# Tuning a nanobody against the GTP-binding protein EngB

The surface this nanobody covers on EngB, a probable GTP-binding protein from unclassified Deltaproteobacteria, combines helices, loops and a stretch of strand. It offers hydrophobic side chains and exposed backbone, with a few acidic residues alongside. Every structure and binding outcome below is computed, and none is measured.

Target sequence, possibly one domain of the protein: MKITSAEFITSVYPQGKYPAGNYPEVAFAGRSNVGKSSLINTLVNRKGLAKTSASPGKTQSINFYLINQVVYFVDLPGYGYAKVPHQVQRQWSPLIEEYCRTRKKLCGVIVILDARIPPTPLDRALIQWLADLSLPTFIVMTKVDKISKNKSAQARRRIAEALAISPEEICPFSAHTGAGKKELWQKIMHLPGVSHNSKRAEPH

Starting nanobody: QVQLVESGGGLVQAGGSLRLSCAASGFTYGRYRAYWYRQAPGKEREWVAAINYDSDYIEYADSVKGRFTISRDNAKNTVYLQMNSLKPEDTAVYYCYVWNIGRYWGQGTQVTVSA

Predicted starting complex, target first:
């Protein structure tokens, strides 16, 4: 994928307004510090476009980026970075739930897992919840540069077993080396809503 | 193991109708978004229609709007494509495609529309 533009559009806070553009949307989800911002920046050949939230307790937001003037990349708040009171059974931001339930142009969600550990119970709960919404979900395992090729293949099989999917459905990725970047772009551009909309670039 | 079985393809004269079916089985998560694609000889596979599990999101390619209707019967795990006012340019292999966590293609069913 050749990147001709990558622009920050807006941050959406609780009760905020989503951008008015009629572009297909691809969302990125993952635990805090999984490397979500680095993955987004690597995909779009930018340093520092997507930024990591620095502190627990800081007001969470959803960040919209317009890529090549044809698709929104939607950076969802990280989850699982702080323990929440027992009465909060889902440990991800309500912003994620509101966005995923209501945004009609959302074509799919990329869930980013750390290749060095098994999917956490919260990762699995989010993935199940996205499946309950009938949202196409694509699994990326990141930080594969931090383990051997044998351990990477082993992690891929273990994650696939834990999620009850074929290992081929999991995309290995490294923001440090760029491994998996071409494959991930191919999969994004072949997401059903993205492929039919990206050829028509909405002007307004 | 997920399996998709398409049926209902065939030969029809222009202006005619066909109904395609896609019977799905073997899903771990149970809920899936479904799609119809088609591929004419020498052409790239193109998206035709999409439907989510609850049928409250439905979308069509411009080339088929008003002529094709996607639907589903979740009790039968079956997705349908009703194709009306068929044109020769609708001639293609039609594929069922489903996605939740994993992505699965059917083997396809041939639709041929004669002038």
């Amino acid at each position: 994928m050749k990147i001709t533009s990558a622009e920050f559009i807006t941050s959406v806070y609780p009760q905020g307004k989503y951008p008015a553009g009629n572009y297909p949307e691809v969302a990125f989800a993952g635990r805090s510090n999984v490397g979500k911002s680095s993955l987004i920046n690597t995909l779009v050949n930018r340093k520092g476009l997507a930024k990591t939230s620095a502190s627990p307790g800081k007001t969470q937001s959803i960040n919209f980026y317009l890529i090549n003037q044809v698709v929104y990349f939607v950076d969802l708040p990280g989850y699982g970075y702080a323990k929440v009171p027992h009465q909060v059974q889902r440990q991800w931001s309500p912003l994620i739930e509101e966005y995923c339930r209501t945004r009609k142009k959302l074509c799919g969600v990329i869930v980013i897992l750390d290749a060095r550990i098994p999917p956490t119970p919260l990762d699995r709960a989010l993935i199940q919840w996205l499946a309950d919404l009938s949202l196409p979900t694509f699994i990326v395992m990141t930080k594969v540069d931090k383990i051997s090729k044998n351990k990477s293949a082993q992690a891929r099989r273990r994650i696939a077993e834990a999620l009850a999917i074929s290992p081929e459905e999991i995309c290995p990725f490294s923001a440090h080396t760029g491994a998996g970047k071409k494959e991930l772009w191919q999969k994004i551009m072949h997401l059903p809503g993205v492929s039919h909309n990206s050829k028509r670039a909405e002007p307004h | 193991q997920v399996q998709l079985v398409e049926s209902g393809g065939g030969l029809v004269q222009a202006g005619g109708s066909l109904r395609l079916s896609c019977a799905a089985s073997g899903f771990t998560y149970g809920r899936y978004r479904a799609y119809w694609y088609r591929q004419a000889p020498g052409k790239e596979r193109e998206w035709v229609a999409a439907i989510n599990y609850d049928s409250d999101y439905i979308e069509y390619a411009d080339s088929v709007k008003g002529r094709f209707t996607i639907s589903r019967d979740n009790a039968k795990n079956t997705v349908y494509l009703q194709m009306n006012s068929l044109k020769p340019e609708d001639t293609a292999v039609y594929y069922c495609y489903v996605w939740n966590i994993g992505r699965y293609w059917g083997q396809g069913t041939q639709v041929t529309v004669s002038a």

Numbering runs sequentially along each chain and follows no antibody scheme. Each step is compared with the template, meaning the best design so far.

## 1. Tyr29Asp

With Tyr29Asp, predicted affinity falls. The binder's Tyr29, in CDR1, lies against target Gln128 and Ala131 and hydrogen-bonds to the backbone of Leu163. Aspartate trades all this for a hydrogen bond to Gln128, and it brings a negative charge near the target's Asp132. Lost packing and charge repulsion probably both contribute, and the template keeps its tyrosine.

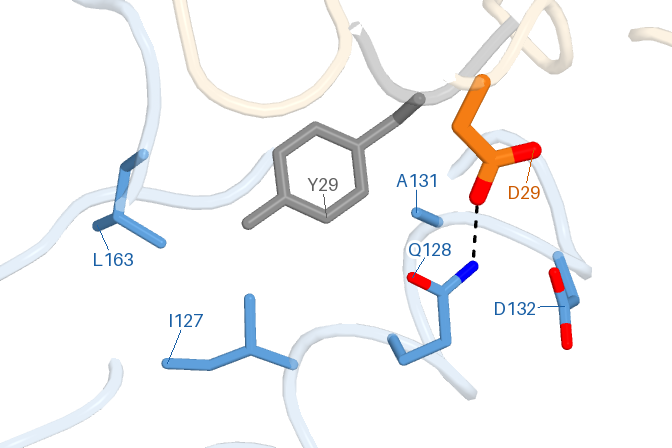
Tyr29Asp beside target Ile127, Gln128, Ala131, Asp132 and Leu163, with the old side chain gray, the new one orange and the target blue. Dashes in these pictures mark polar contacts in a single prediction; the discussion ignores those that don't recur across predictions.

## 2. Asn100Thr/Ile101Val

Given Asn100Thr/Ile101Val, the binder is expected to bind more readily. In CDR3, Thr100 keeps the asparagine's backbone-to-backbone hydrogen bond with target Thr137. The smaller Val101 still meets target Ile127 and Ile165, but exchanges Ala131 and Thr137 for Ile139.

The binder's Arg31 also gains a backbone hydrogen bond to Ser134, while its Arg103 gains one to Glu169 and touches Lys187. The loop may be seating better, though neither change can be credited alone. Both go into the template.

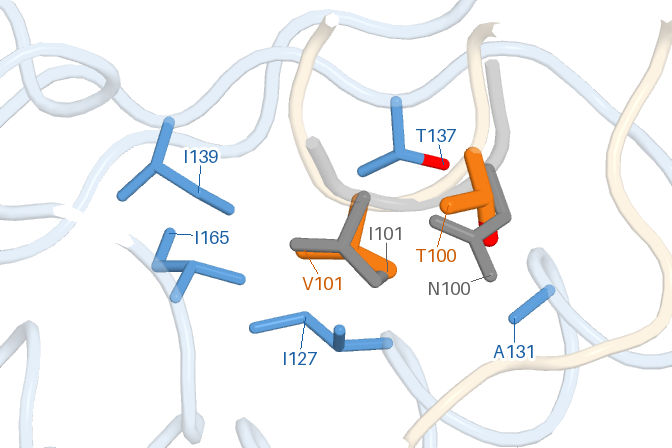
Asn100Thr/Ile101Val with target Ile127, Ala131, Thr137, Ile139 and Ile165.

## 3. Tyr29Thr

Tyr29Thr is predicted to be detrimental to binding. The template's tyrosine now contacts target Ile127, Gln128, Ala131, Leu163 and Ile165, whereas threonine only grazes Gln128 and Asp132. The hydrogen bond to Leu163 disappears, along with the backbone bonds just gained by binder Arg31 and Arg103. Threonine seems too short to span this site, so the change is dropped.

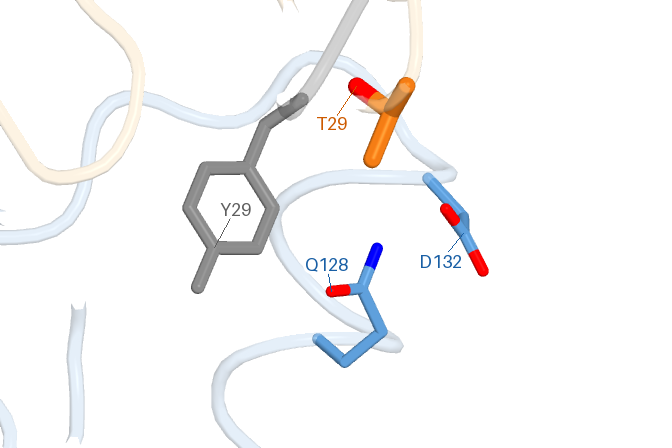
Tyr29Thr near target Gln128 and Asp132, with the old binder laid onto the new pose.

## 4. Tyr29Phe

Under Tyr29Phe, computed affinity moves sharply downward. Phenylalanine retains the ring but lacks the hydroxyl that can bond to the target's Leu163 backbone. That omission may matter, but the variant has no reliable placement on the target, so contacts cannot explain the size of the drop. Tyr29 stays.

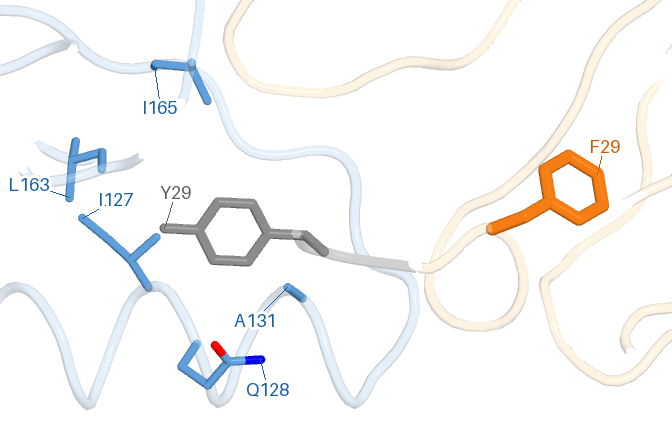
Tyr29Phe laid onto the earlier design's pose, with target Ile127, Gln128, Ala131, Leu163 and Ile165.

## 5. Tyr35Leu

If the binder is given Tyr35Leu, it is predicted to bind worse. Both side chains at this CDR1 position rest against target Pro192. Elsewhere, binder Arg103 picks up Phe138 and binder Tyr53 loses its backbone hydrogen bond to Ser134. Aromatic faces often stack well against proline, so leucine may be a poorer partner even while it stays in contact. The template is unchanged.

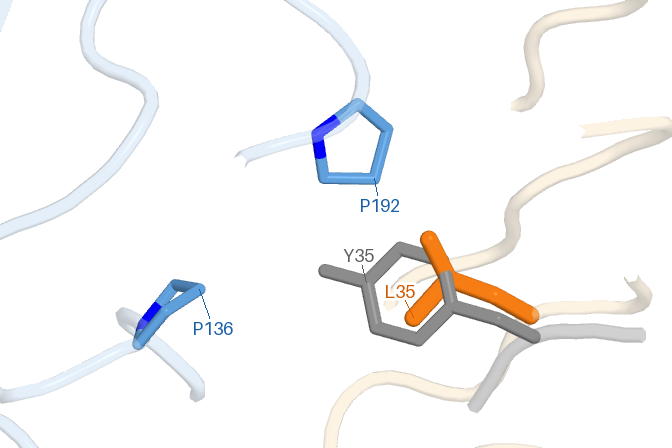
Tyr35Leu with target Pro136 and Pro192.

## 6. Asn52Gly

Modelled binding under Asn52Gly is roughly preserved. The binder's Asn52, in CDR2, only brushes target Ser134, and glycine makes no lasting contact. Neighboring Tyr53 again loses its backbone bond to Ser134, which suggests that neither this bond nor the asparagine side chain contributes much. With no gain, the change is not carried forward.

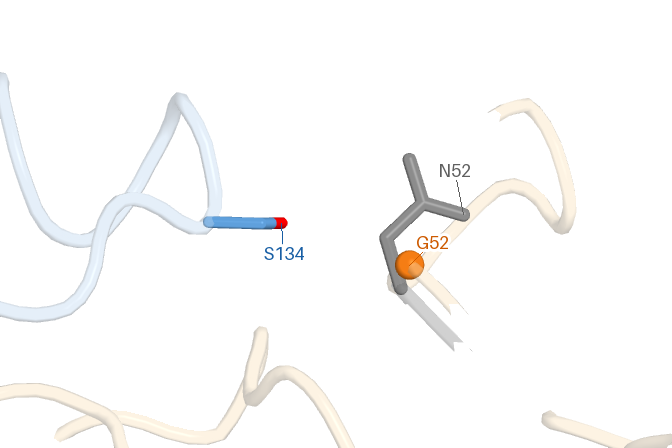
Asn52Gly near target Ser134.

## 7. Val101Phe

With Val101Phe, predicted affinity declines. The ring keeps valine's contacts with target Ile127, Ile139 and Ile165 and adds Thr137. However, binder Thr100 loses its backbone pairing with Thr137, Trp99 leaves Pro192, and Arg31 loses its backbone bond to Ser134. The extra bulk plausibly pries CDR3 away from the strand, and the template keeps valine.

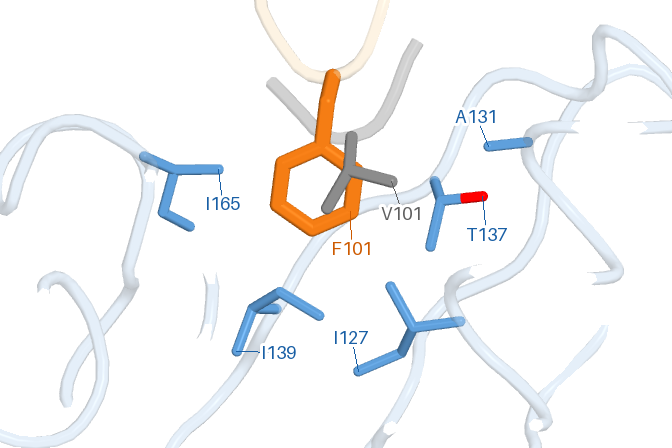
Val101Phe with target Ile127, Ala131, Thr137, Ile139 and Ile165.

## 8. Tyr35Val/Asn52Glu

Carrying Tyr35Val/Asn52Glu, the binder is expected to bind far less readily. The pair removes the ring that lies on target Pro192 and introduces a charge near Ser134. No dependable pose emerges, so there are no new contacts to compare. Losing the ring would fit the leucine result, but the glutamate could also be responsible. Neither change is kept.

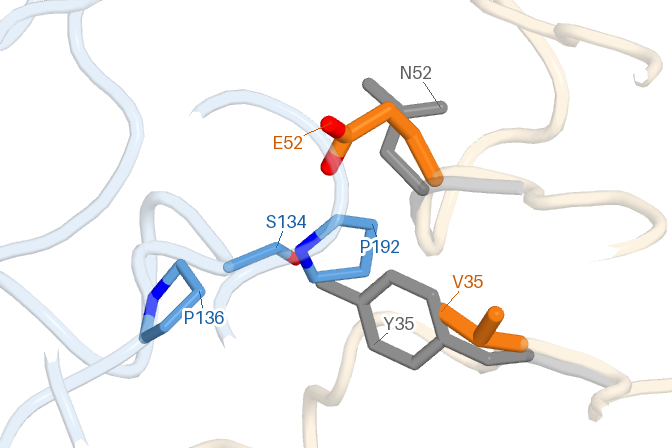
Tyr35Val/Asn52Glu with target Ser134, Pro136 and Pro192.

## 9. Tyr29Trp

Tyr29Trp is computed to be strongly detrimental. Tryptophan still touches target Ile127, Gln128, Ala131 and Leu163, and it even hydrogen-bonds to the Leu163 backbone. It does lose Ile165, and binder Arg31 loses its backbone bond to Ser134, but these differences hardly explain so large a drop. A ring and a donor are apparently not enough, and tyrosine's particular shape may matter too. It stays in the template.

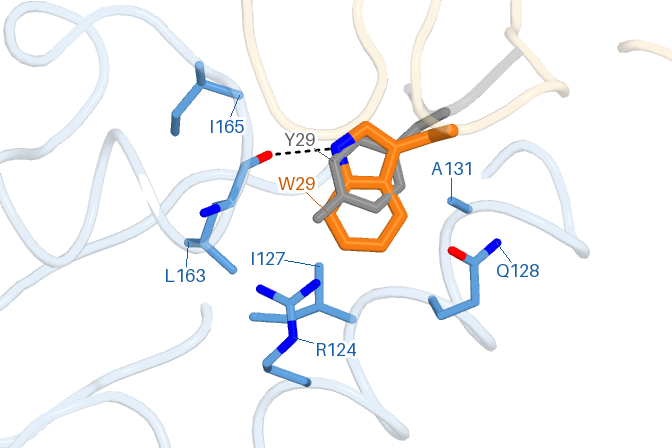
Tyr29Trp with target Arg124, Ile127, Gln128, Ala131, Leu163 and Ile165.

## 10. Trp99Met

Under Trp99Met, predicted affinity moves upward. In CDR3, methionine covers the same hydrophobic patch as tryptophan: target Pro136, Phe138, Leu191 and Pro192. The tryptophan's hydrogen bond to the Thr137 backbone is lost, as is binder Tyr53's bond to Ser134.

In exchange, binder Thr28 hydrogen-bonds to the backbone of Ala164 and Arg103 reaches Phe138. A slimmer, more flexible side chain may fill the patch while letting the neighboring loops settle. Met99 joins the template.

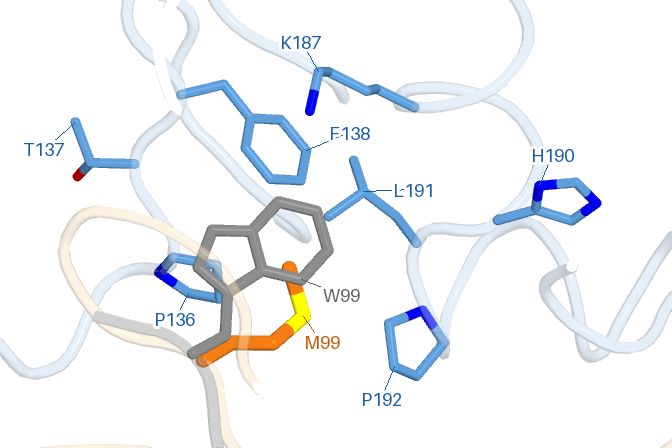
Trp99Met with target Pro136, Thr137, Phe138, Lys187, His190, Leu191 and Pro192.

## 11. Arg33Lys/Thr100Asp

If the binder is given Arg33Lys/Thr100Asp, it is predicted to bind much worse. In CDR1, Lys33 still touches target Pro136 but lacks arginine's hydrogen bond to the Ser134 backbone. Asp100 gives up the backbone pairing with Thr137 and only skims that residue and Leu135.

Binder Arg103 gains a bond to the Thr137 backbone, but Thr28 loses its bond to Ala164, Tyr29 leaves Ile165 and Met99 leaves Pro192. Both loops appear to loosen. The blame cannot be divided between the changes, and both are discarded.

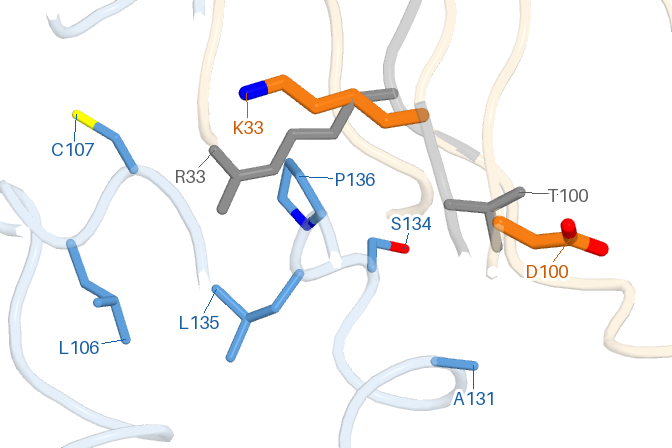
Arg33Lys/Thr100Asp with target Leu106, Cys107, Ala131, Ser134, Leu135 and Pro136.

## 12. Arg33Lys/Val101Phe

Modelled binding under Arg33Lys/Val101Phe is severely impaired. The pose shifts, and Lys33 has no stable contact with the target. Phe101 adds target Thr137 and Glu169 to valine's partners, but binder Gly102 loses its backbone pairing with Thr137, framework Trp47 leaves His196, and Arg103 leaves Phe138.

Phenylalanine alone was already unfavorable in an earlier template. Lysine may compound the problem, although it has not been tried by itself. The template stands.

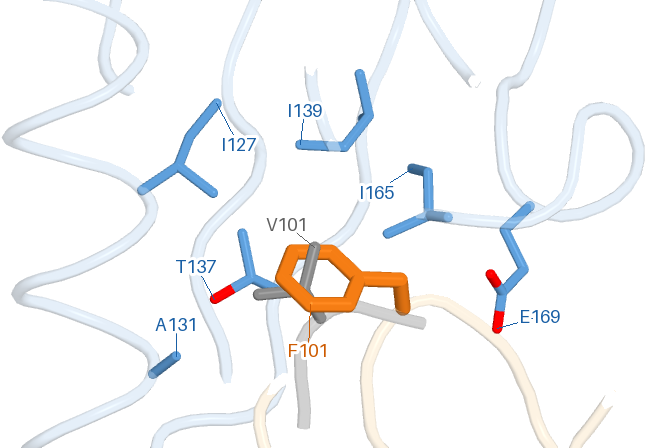
Val101Phe with target Ile127, Ala131, Thr137, Ile139, Ile165 and Glu169.

## 13. Gly102Gln

With Gly102Gln, computed affinity rises. This CDR3 position gives up glycine's backbone pairing with target Thr137, and the new side chain lies against Ile165. Binder Tyr32, Arg33 and Tyr53 gain backbone hydrogen bonds to Ser134, while Tyr29 loses its packing against Leu163 and Arg103 its backbone bond to Glu169.

Glutamine's methylene groups can cover hydrophobic surface that glycine cannot reach. That, together with closer engagement of the Ser134 loop, plausibly outweighs the losses. Gln102 is carried forward.

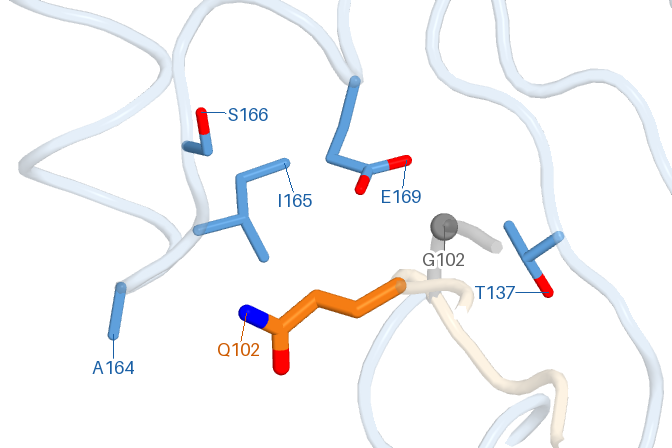
Gly102Gln with target Thr137, Ala164, Ile165, Ser166 and Glu169.

## 14. Tyr29Val

Bearing Tyr29Val, the binder is expected to bind much less readily. Valine has neither the tyrosine's reach across target Gln128, Ala131 and Ile165 nor a side-chain donor for the Leu163 backbone. The variant finds no trustworthy pose, so this reasoning rests on the template's contacts alone. Tyrosine is retained.

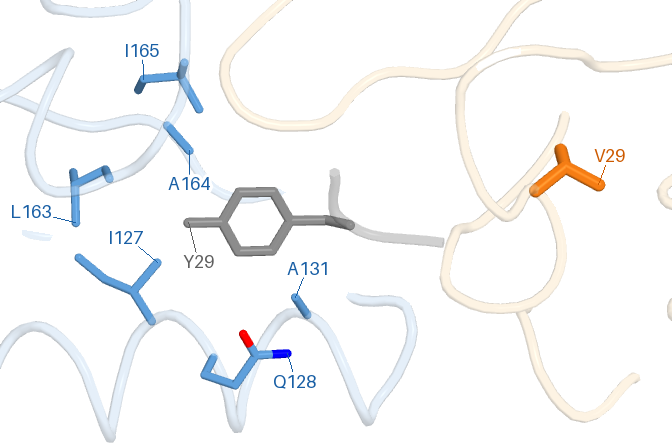
Tyr29Val laid onto the earlier design's pose, with target Ile127, Gln128, Ala131, Leu163, Ala164 and Ile165.

## 15. Tyr53Asn/Met99Phe

Tyr53Asn/Met99Phe is predicted to be highly detrimental. In CDR2, Asn53 preserves the backbone bond to target Ser134. Phe99 keeps Pro136, Phe138 and Leu191 but exchanges Pro192 for Thr137, and binder Arg33 loses its side-chain bond to the Ser134 backbone. A rigid ring may fit less well than methionine, in line with the tryptophan comparison, but the change at position 53 could share the blame. Neither is adopted.

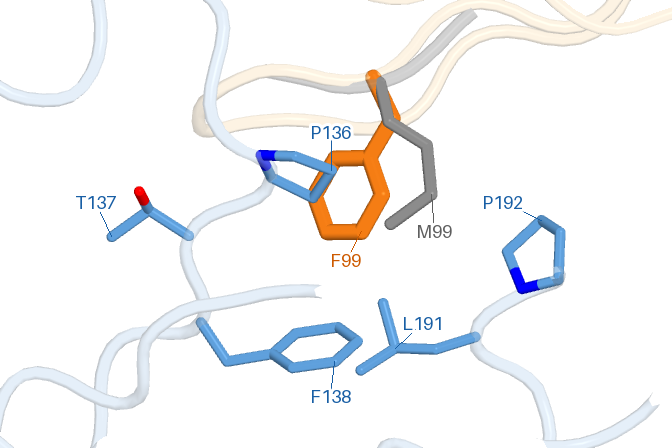
Met99Phe with target Pro136, Thr137, Phe138, Leu191 and Pro192.

## The resulting design

The best design comes from step 13 and carries Trp99Met/Asn100Thr/Ile101Val/Gly102Gln, all in CDR3. It is predicted to bind far better than the starting nanobody, and its interface is modelled with confidence.

Final sequence: QVQLVESGGGLVQAGGSLRLSCAASGFTYGRYRAYWYRQAPGKEREWVAAINYDSDYIEYADSVKGRFTISRDNAKNTVYLQMNSLKPEDTAVYYCYVMTVQRYWGQGTQVTVSA

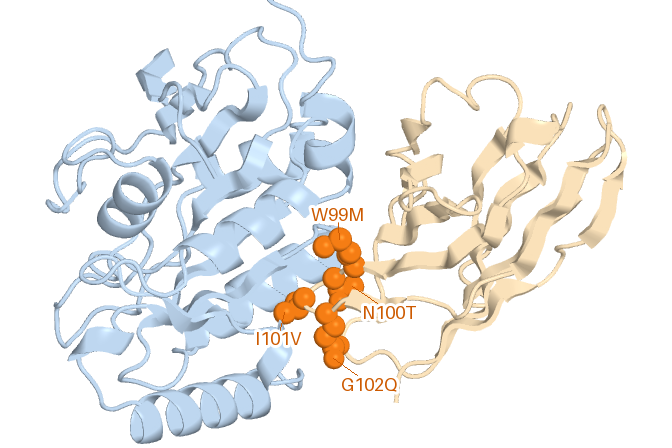
The whole final complex, with the target pale blue, the binder pale orange and the side chains that differ from the start as orange spheres.

## What this target wants from a binder

The predictions favor tyrosine at binder position 29, lying across target Gln128, Ala131 and Ile165 and bonding to the Leu163 backbone. Aspartate, threonine, valine, phenylalanine and tryptophan all fare worse. They also favor keeping Tyr35 against Pro192 and, less certainly, Arg33 at Ser134 and Pro136, since lysine appears only in paired changes.

In CDR3, they favor flexible methionine at 99 for the patch around target Phe138, compact valine at 101 among Ile127, Ile139 and Ile165, and glutamine at 102 against Ile165. Thr100 holds the backbone pairing with Thr137, and the unvaried Arg103 forms a salt bridge with Glu169. Position 52 tolerates losing its side chain.

On these predictions, the things to avoid are replacing Tyr29, shrinking Tyr35, putting a bulky ring at 101 and, more tentatively, using an aromatic at 99 or aspartate at 100. The favored side chains fit their own patch while leaving the binder close to the target's exposed backbone from Ser134 to Thr137.